# Editing a nanobody against a KTSC domain-containing protein

The starting design is a 126-residue nanobody set against the strands of a KTSC domain-containing protein from Candidatus Berkelbacteria.

Target sequence: MEETKQEVGERIRVLASFAPHKILIHFFNWRNRNYRVDTANLFHIEKSNNRSFYHFAVSAAGNDYQIVFNPTTLEWYLRDIVNR

Starting nanobody: QVQLQESGGGLVAAGGSLRLSCAASGNIFGIMTMGWYRQAPGKERELVASITRNGFTNYADSVKGRFTISRDNAKNTVYLAMASLKPEDTAVYYCAAQKGERVNGQLVADLGYDYWGQGTQVTVSS

Predicted structure:
Amino acid sequence: MEETKQEVGERIRVLASFAPHKILIHFFNWRNRNYRVDTANLFHIEKSNNRSFYHFAVSAAGNDYQIVFNPTTLEWYLRDIVNR
Amino acid sequence: QVQLQESGGGLVAAGGSLRLSCAASGNIFGIMTMGWYRQAPGKERELVASITRNGFTNYADSVKGRFTISRDNAKNTVYLAMASLKPEDTAVYYCAAQKGERVNGQLVADLGYDYWGQGTQVTVSS
Repeated sequence: MEETKQEVGERIRVLASFAPHKILIHFFNWRNRNYRVDTANLFHIEKSNNRSFYHFAVSAAGNDYQIVFNPTTLEWYLRDIVNR
Repeated sequence: QVQLQESGGGLVAAGGSLRLSCAASGNIFGIMTMGWYRQAPGKERELVASITRNGFTNYADSVKGRFTISRDNAKNTVYLAMASLKPEDTAVYYCAAQKGERVNGQLVADLGYDYWGQGTQVTVSS
């Protein structure tokens, strides 16, 4: 039951659905592998220099990921992984 | 519904320490993020610290390095260890919880907190 943390910082592809005031995350692709998201919550909006970054805590395949969305550029990044 | 009960507040001298606890009870399935907010007289309620179910944390700049949030998922309890307390930390501290909903087999939570405790007073004397 040892947890390990891994900082990444890589751009990823994300399949998401957008509705007013709601972002649903279905899959993310990282290093040519698809991860089906089991849980997701938007837990923080970071604001810096007229930029906003939406931070999501997601789980997939028994691991936990922090992914970040930039709504201005529509880019997604994998920030951190917590392996179980 | 979800009930949140804070404890651990009180009067402490500047430089001192306190540990706040918040226990969640009721229909607690799906709680994703828990956190602490504070409100001083005449000021707006502000985020102090939050922690997701999977352990990701966020802190207000004013408390970084002095406060530590932690979570015991088995007890559905979140803790705020406060050290090097300053008179500026004087406030009512509120526990808050973000609950997810199931959408197409996923547990999903939006930004925002659905449940709030009644608050616990922290007073730091100079």

Numbering runs sequentially along each chain, without an antibody scheme, and residues are the binder's unless assigned to the target. All structures and binding changes here come from computation, not measurement.

CDR3 pairs its backbone with the target's Asp38, Ala40 and Leu42, while Glu101 and Asp110 form salt bridges with target Lys22. CDR2 covers the target's Phe43, His44 and Ala57, and CDR1 meets target Asn41. Each trial edits the best design so far, called the template.

## Asn58→His + Asp110→Ser

Is the binder predicted to bind better with Asn58→His + Asp110→Ser?

Yes, better. In CDR2, His58 keeps the hydrogen bond and packing that asparagine had with target His44. In CDR3, Ser110 gives up the salt bridge to target Lys22 and only grazes target His21, so that charge pair appears dispensable. Asn54 also gains a backbone hydrogen bond with target Arg84. Neither edit can take sole credit, and both enter the template.

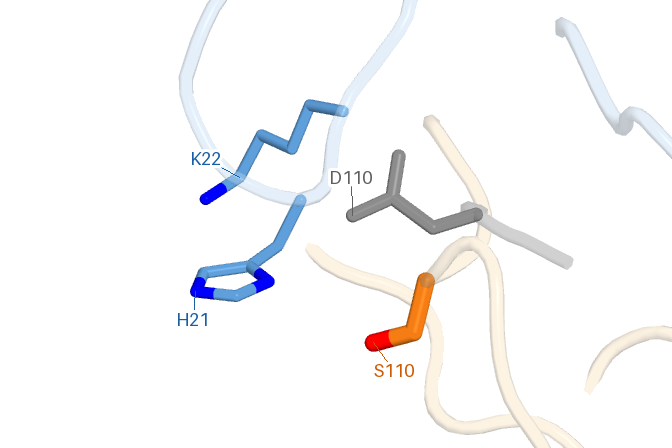
Asp110→Ser near target His21 and Lys22, with the old side chain gray, the new one orange and target residues blue. Dashes in these pictures mark polar contacts in a single prediction; the description keeps to bonds found in a majority of the models.

## Ala109→Trp + Leu111→Tyr

What happens to binding with Ala109→Trp + Leu111→Tyr?

It likely drops sharply, and the template stands. These CDR3 residues had made backbone hydrogen bonds, Ala109 with target Ala40 and Leu111 with target His21, and the leucine had packed against the target's Ile23 and Leu42. The variant cannot be placed reliably. Two large rings may crowd a stretch lying so close to the target.

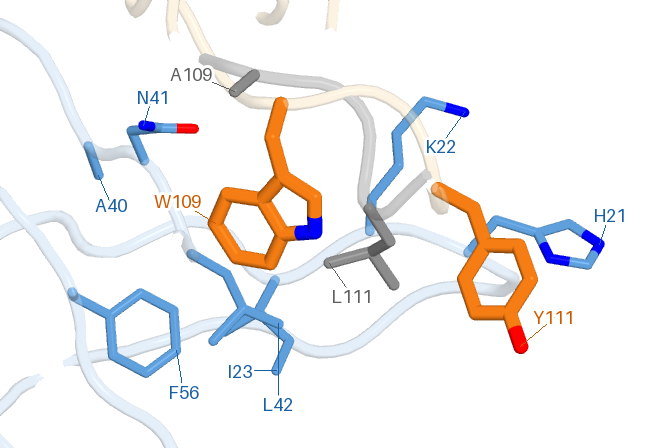
Ala109→Trp + Leu111→Tyr with the target's His21, Ile23, Ala40, Asn41 and Leu42.

## Ala109→Ile

How would you characterise the outcome of Ala109→Ile?

Improved binding is predicted, and Ile109 joins the template. Alanine packed only on target Asn41, whereas isoleucine reaches the target's Ile23, Ala40, Asn41 and Phe56. Its backbone partner switches from target Ala40 to target Ile23. The branched hydrocarbon probably fills space that a methyl group left empty. The pose shifts too: framework Leu47 meets target His44, and Thr52 leaves the target's Phe43 and Ala57.

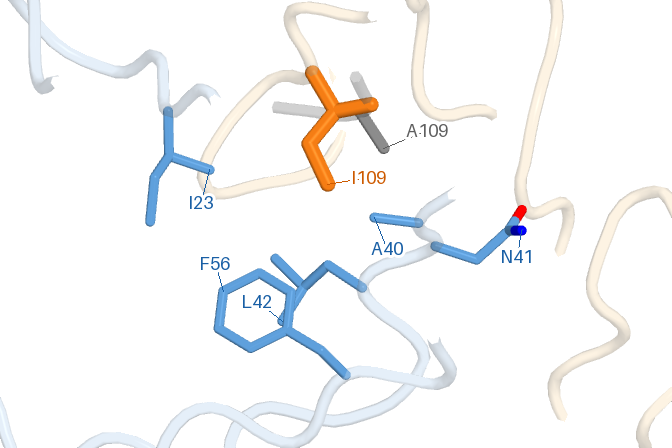
Ala109→Ile among the target's Ile23, Ala40, Asn41 and Phe56, with the old binder laid onto the new pose.

## Asn54→Asp

What is the predicted effect of Asn54→Asp?

Neutral, so the template keeps asparagine. This CDR2 residue had brushed the target's Ser59 and Asp64, and aspartate brushes the target's Thr39 and Asn41 instead. With no firm partner in this pose, the added charge seems to matter little.

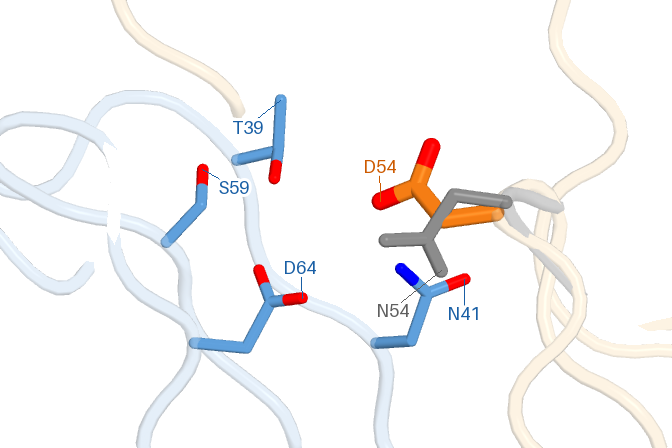
Asn54→Asp with the target's Thr39, Asn41, Ser59 and Asp64.

## Gln106→Arg + Gly112→Asn

Does Gln106→Arg + Gly112→Asn help or harm binding?

The prediction is that it harms, and both CDR3 edits are dropped. Arg106 preserves glutamine's packing on target Leu24 and hydrogen bond to target His26, but brings a positive charge near target Arg36. Asn112, like glycine, hardly meets the target. Repulsion is a plausible cause, though Arg53 also loses a backbone hydrogen bond with target Asn41.

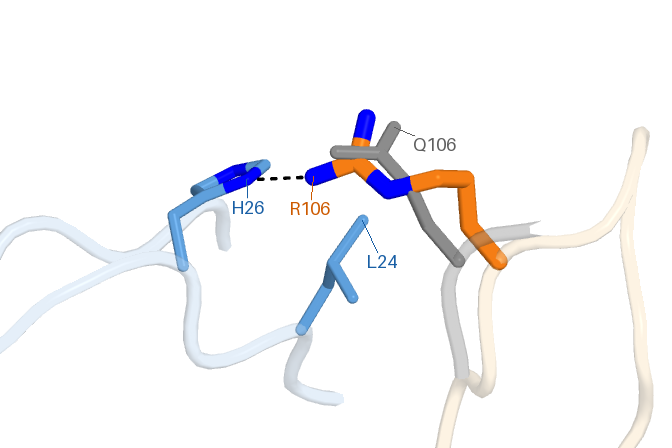
Gln106→Arg beside the target's Leu24 and His26.

## Phe56→Trp + Ser110→Thr

How does predicted affinity change with Phe56→Trp + Ser110→Thr?

It falls, leaving the template unchanged. The binder's Phe56, in CDR2, rested on the target's Phe43 and Gln66. Tryptophan spreads across the target's Ala57, Asp64, Tyr65, Gln66 and Val82 but leaves target Phe43. Thr110 remains as peripheral as serine. The wider contact may be a poor trade for the lost pairing of aromatic rings.

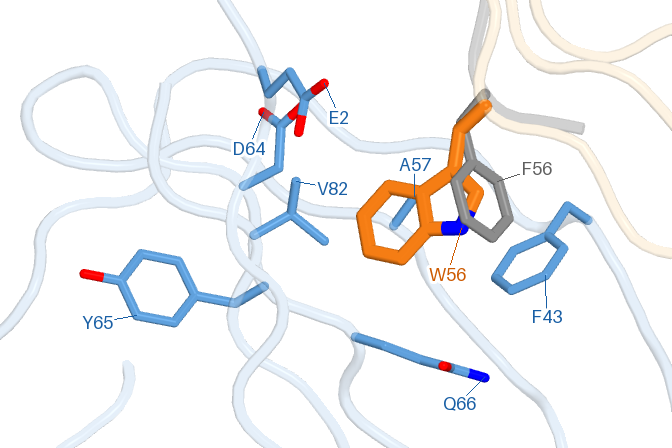
Phe56→Trp with the target's Phe43, Ala57, Asp64, Tyr65, Gln66 and Val82.

## Arg53→Met + Leu111→Val

Should the binder bind better with Arg53→Met + Leu111→Val?

No, it is predicted to bind far worse, and the pair is discarded. Arg53 in CDR2 had a backbone hydrogen bond with target Asn41. Leu111 sat in a pocket formed by the target's Phe18, His21, Lys22, Ile23, Tyr54 and Phe56. No dependable pose emerges for the variant. Valine may be too short for that pocket, although methionine could contribute to the loss.

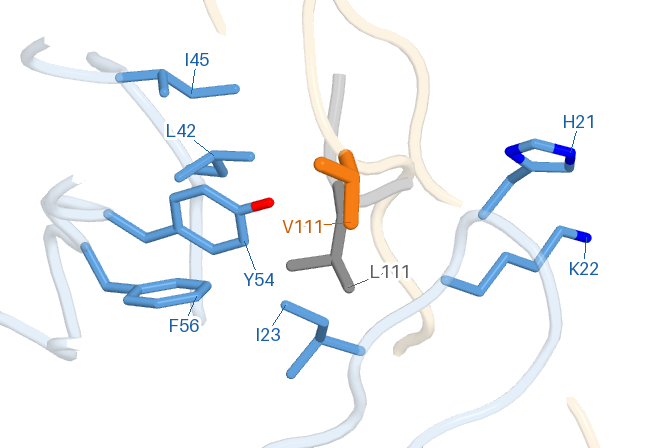
Leu111→Val with the target's His21, Lys22, Ile23, Tyr54 and Phe56.

## Phe56→Leu + Tyr113→Thr

What becomes of binding with Phe56→Leu + Tyr113→Thr?

It likely goes down, so neither edit is kept. Leu56 trades the target's Phe43 and Gln66 for its Asp64 and Val82. In CDR3, Thr113 loses tyrosine's faint contact with the target's Leu42 and Phe43, and two backbone hydrogen bonds with target Asn41 disappear elsewhere. Removing both rings may leave target Phe43 less well covered, even though Thr33 now packs on it.

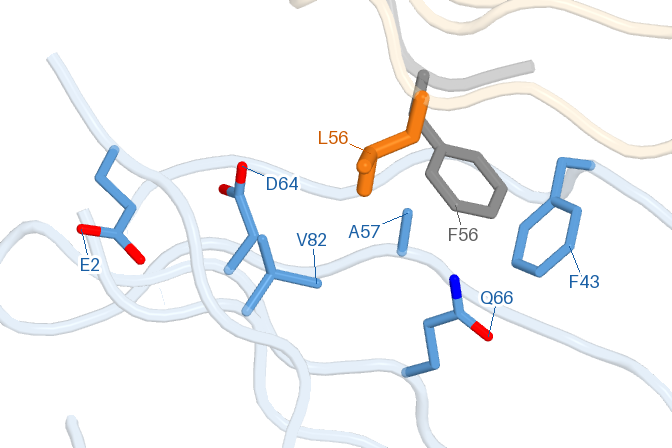
Phe56→Leu with the target's Phe43, Asp64, Gln66 and Val82.

## Phe56→Tyr + His58→Asn

What binding outcome follows from Phe56→Tyr + His58→Asn?

Severely impaired binding is predicted, and the template stays. Both original rings packed on target Phe43, with His58 also against target His44. The edits add a hydroxyl to one ring and remove the other, perhaps disturbing a shared patch. The variant's placement is too uncertain to say more.

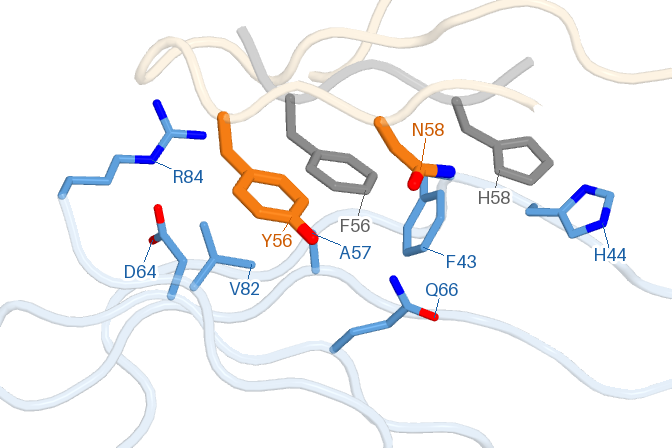
Phe56→Tyr + His58→Asn near the target's Phe43, His44 and Gln66.

## Leu111→Asn

What effect is expected from Leu111→Asn?

Negative, and strongly so. The variant has no trustworthy pose, and leucine stays. Asparagine is close to leucine in size, but its polar amide would face the target's Phe18, Ile23, Tyr54 and Phe56. This lone edit suggests that the pocket needs a hydrophobic occupant.

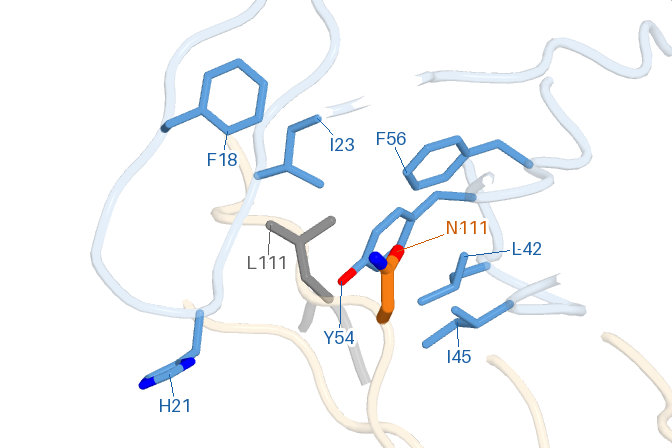
Leu111→Asn among the target's Phe18, Ile23, Tyr54 and Phe56, with the variant laid onto the earlier design's pose.

## Val108→Tyr

Plainly put, does Val108→Tyr help or harm?

It helps predicted binding and is carried forward. Valine in CDR3 touched the target's Lys22 and Leu24. Tyrosine keeps both and adds the target's Ser17, Phe18, Ala19 and Ile23, while Asp114 gains a salt bridge with target Lys22. A flat ring appears to suit this strand surface, outweighing the contacts that CDR1 loses with target Asn41.

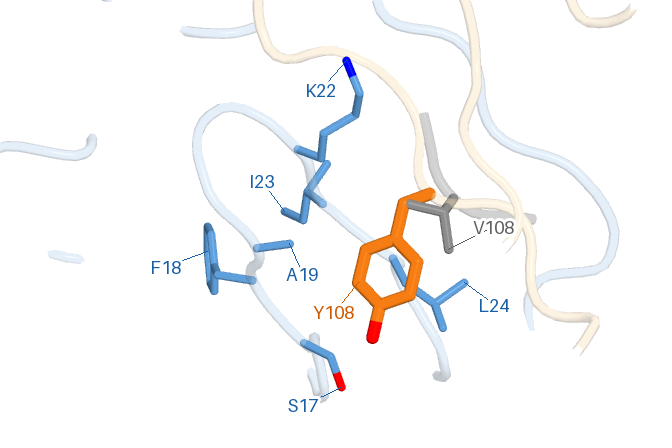
Val108→Tyr with the target's Ser17, Phe18, Ala19, Lys22, Ile23 and Leu24.

## Thr52→Asn + Phe56→Val

Where does predicted affinity go with Thr52→Asn + Phe56→Val?

It falls steeply, and the template is retained. In CDR2, Asn52 adds a hydrogen bond to target Asn41, where threonine only packed. Val56 abandons the target's Phe43, Ala57 and Gln66 and merely skims its Asp64 and Arg84. Thr33 and Ser50 lose their hydrogen bonds to the target backbone. The new polar contacts probably cannot replace what the ring supported.

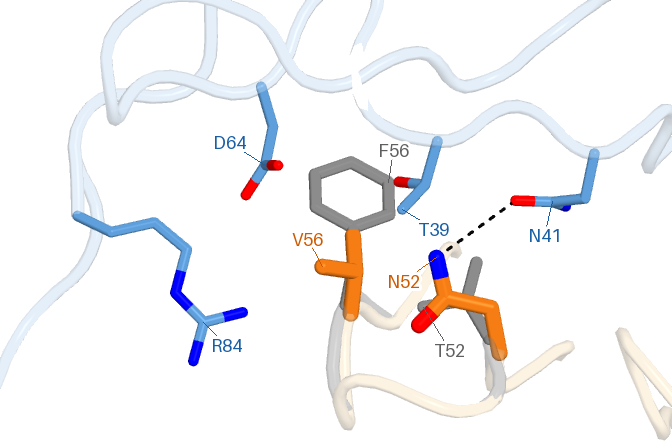
Thr52→Asn + Phe56→Val near the target's Asn41, Asp64 and Arg84, with the old binder laid onto the new pose.

## Asn54→Asp + Gly100→Ala

Is binding expected to be better with Asn54→Asp + Gly100→Ala?

Yes, and both edits enter the template. Asp54 turns a glancing contact with target Asn41 into a hydrogen bond. Position 100 in CDR3 has no lasting target contact before or after, though alanine might stiffen the loop. Aspartate alone was neutral on an earlier template, so the gain could reflect its new surroundings, the alanine, or both.

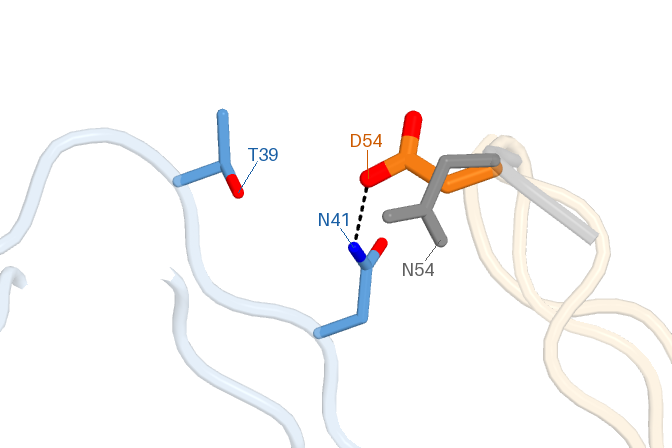
Asn54→Asp beside the target's Thr39 and Asn41.

## Gly112→Glu + Tyr113→Trp

What happens to binding in the Gly112→Glu + Tyr113→Trp variant?

It likely goes up, and this becomes the template. Glu112 packs on target His21, where glycine had only light contact with the target's Leu42 and Ile45. Trp113 brushes target Phe43, as tyrosine did, and now target Ile45 too. Asp54 gains a hydrogen bond to target Thr39. Fuller coverage around the Leu111 pocket may explain the gain, but the edits are not separated.

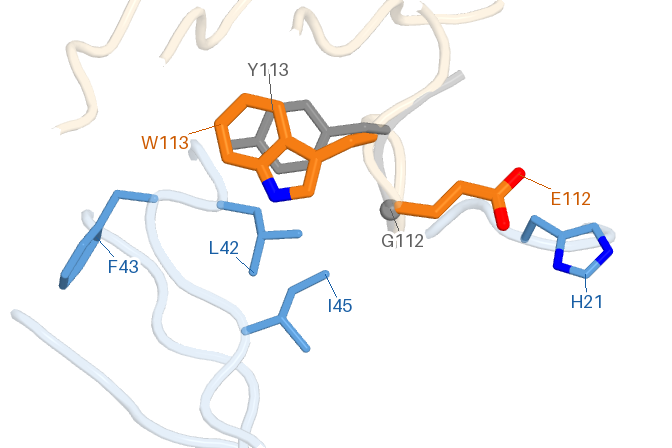
Gly112→Glu + Tyr113→Trp with the target's His21, Leu42, Phe43 and Ile45.

## Met32→Leu + Ile109→Met

How would you describe the outcome of Met32→Leu + Ile109→Met?

Impaired binding is predicted, so the pair is set aside. Position 32 in CDR1 only grazes target Asn41 either way. Met109 keeps isoleucine's contacts and adds target Ile25, yet Gln98 loses its hydrogen bond to the backbone of target Leu42, and Asp114 its salt bridge with target Lys22. The longer, more flexible chain may seat the loop less well.

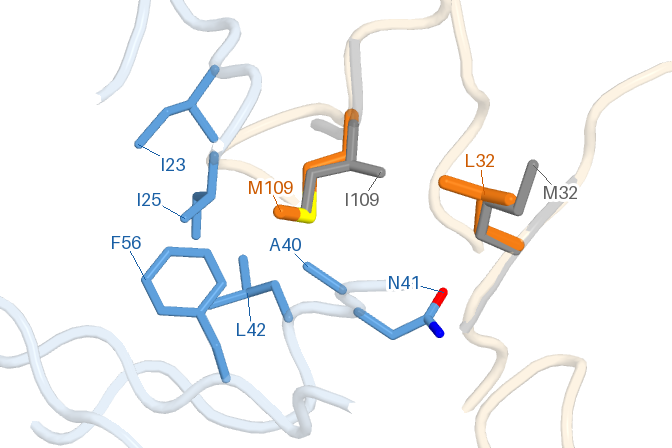
Met32→Leu + Ile109→Met with the target's Ile23, Ile25, Ala40, Asn41 and Phe56.

## Leu111→Tyr

What is the modelled effect of Leu111→Tyr on binding?

Strongly negative, and leucine remains. Tyrosine keeps the backbone hydrogen bond with target His21 and most of the pocket contacts, losing only target Phe56, while Glu112 gains a hydrogen bond to target His21. These small changes do not explain so large a drop. The long, polar-tipped ring may fit poorly where leucine nestles.

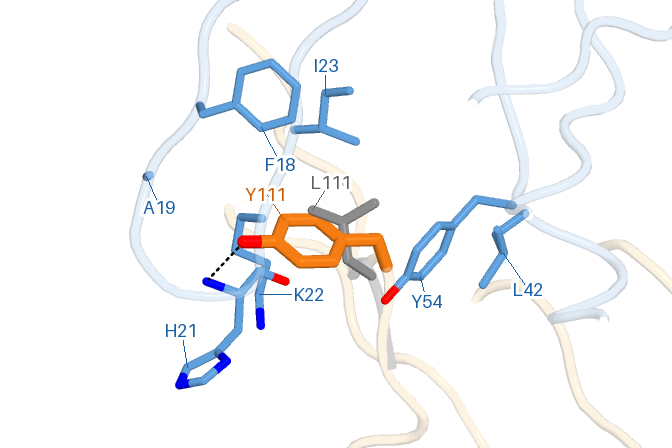
Leu111→Tyr with the target's Phe18, His21, Lys22, Ile23 and Tyr54.

## Ile109→Ala + Leu111→Val

Is Ile109→Ala + Leu111→Val a help or a harm?

It does great harm to predicted binding and is not adopted. Both backbone hydrogen bonds survive, but Ala109 loses all of isoleucine's packing, and Val111 no longer reaches the target's Phe18 and Lys22. Backbone pairing seems insufficient without side chains that fill the space beside it.

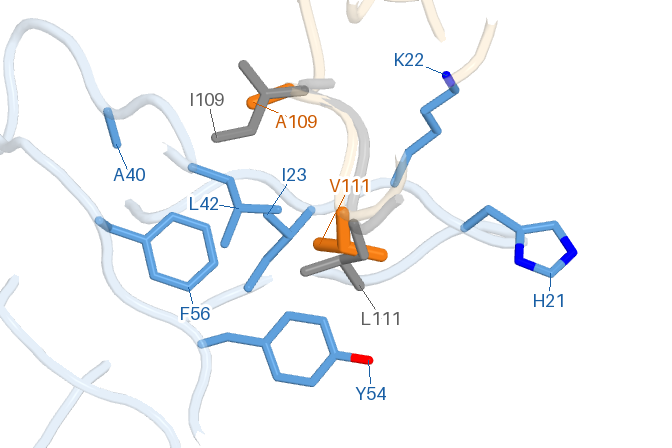
Ile109→Ala + Leu111→Val with the target's His21, Ile23, Ala40, Tyr54 and Phe56.

## Ser50→Phe

What does Ser50→Phe do to predicted affinity?

It plunges, and serine stays. Ser50 in CDR2 hydrogen-bonds to the backbone of target Phe43. Phenylalanine has no hydroxyl to make that bond and is probably too bulky for so close an approach. The variant settles into no credible pose.

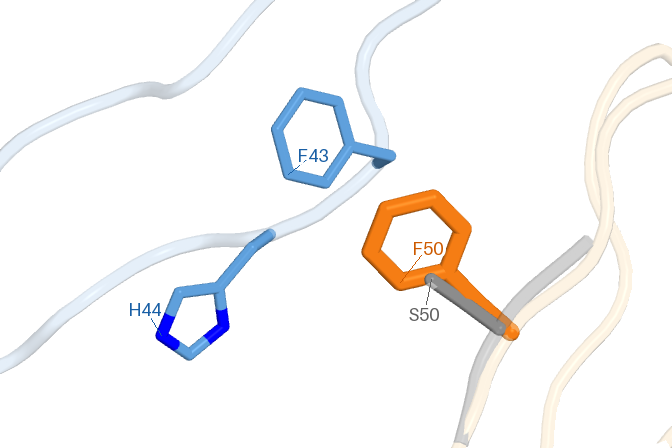
Ser50→Phe near the target's Phe43 and His44, with the variant laid onto the earlier design's pose.

## The final design and what the target wants

The best design carries Asn54→Asp + Asn58→His + Gly100→Ala + Val108→Tyr + Ala109→Ile + Asp110→Ser + Gly112→Glu + Tyr113→Trp. It is predicted to bind far better than the start, with a confidently modelled interface.

Final nanobody: QVQLQESGGGLVAAGGSLRLSCAASGNIFGIMTMGWYRQAPGKERELVASITRDGFTHYADSVKGRFTISRDNAKNTVYLAMASLKPEDTAVYYCAAQKAERVNGQLYISLEWDYWGQGTQVTVSS

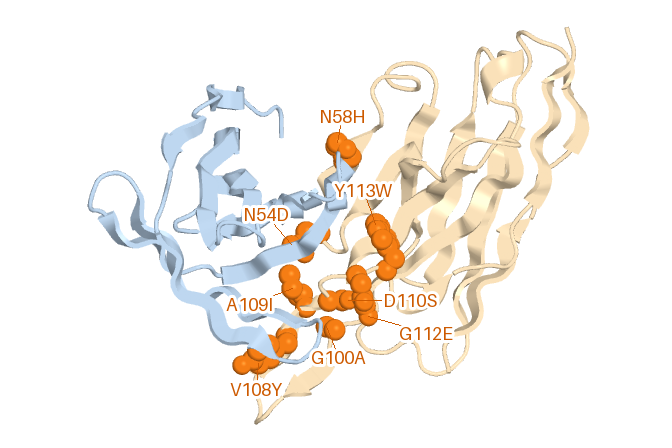
The final complex, with the target pale blue, the binder pale orange and side chains that differ from the start as orange spheres.

The predictions favor a CDR3 that pairs its backbone with the target's His21 and Ile23 and supplies three well-fitted side chains: an aromatic ring at 108, a branched hydrophobe at 109 and leucine at 111. Each has support from a single edit. Glu112 against target His21 and Asp114 against target Lys22 line the edge.

In CDR2, the predictions favor a small hydrogen-bonding serine at 50, with Phe56 and His58 over the target's Phe43 and His44. Every variant replacing the binder's Phe56 fares worse, though each carries a second edit. They argue against bulk at 50, polar or differently sized residues at 111 and, more tentatively, positive charge at 106 near target Arg36.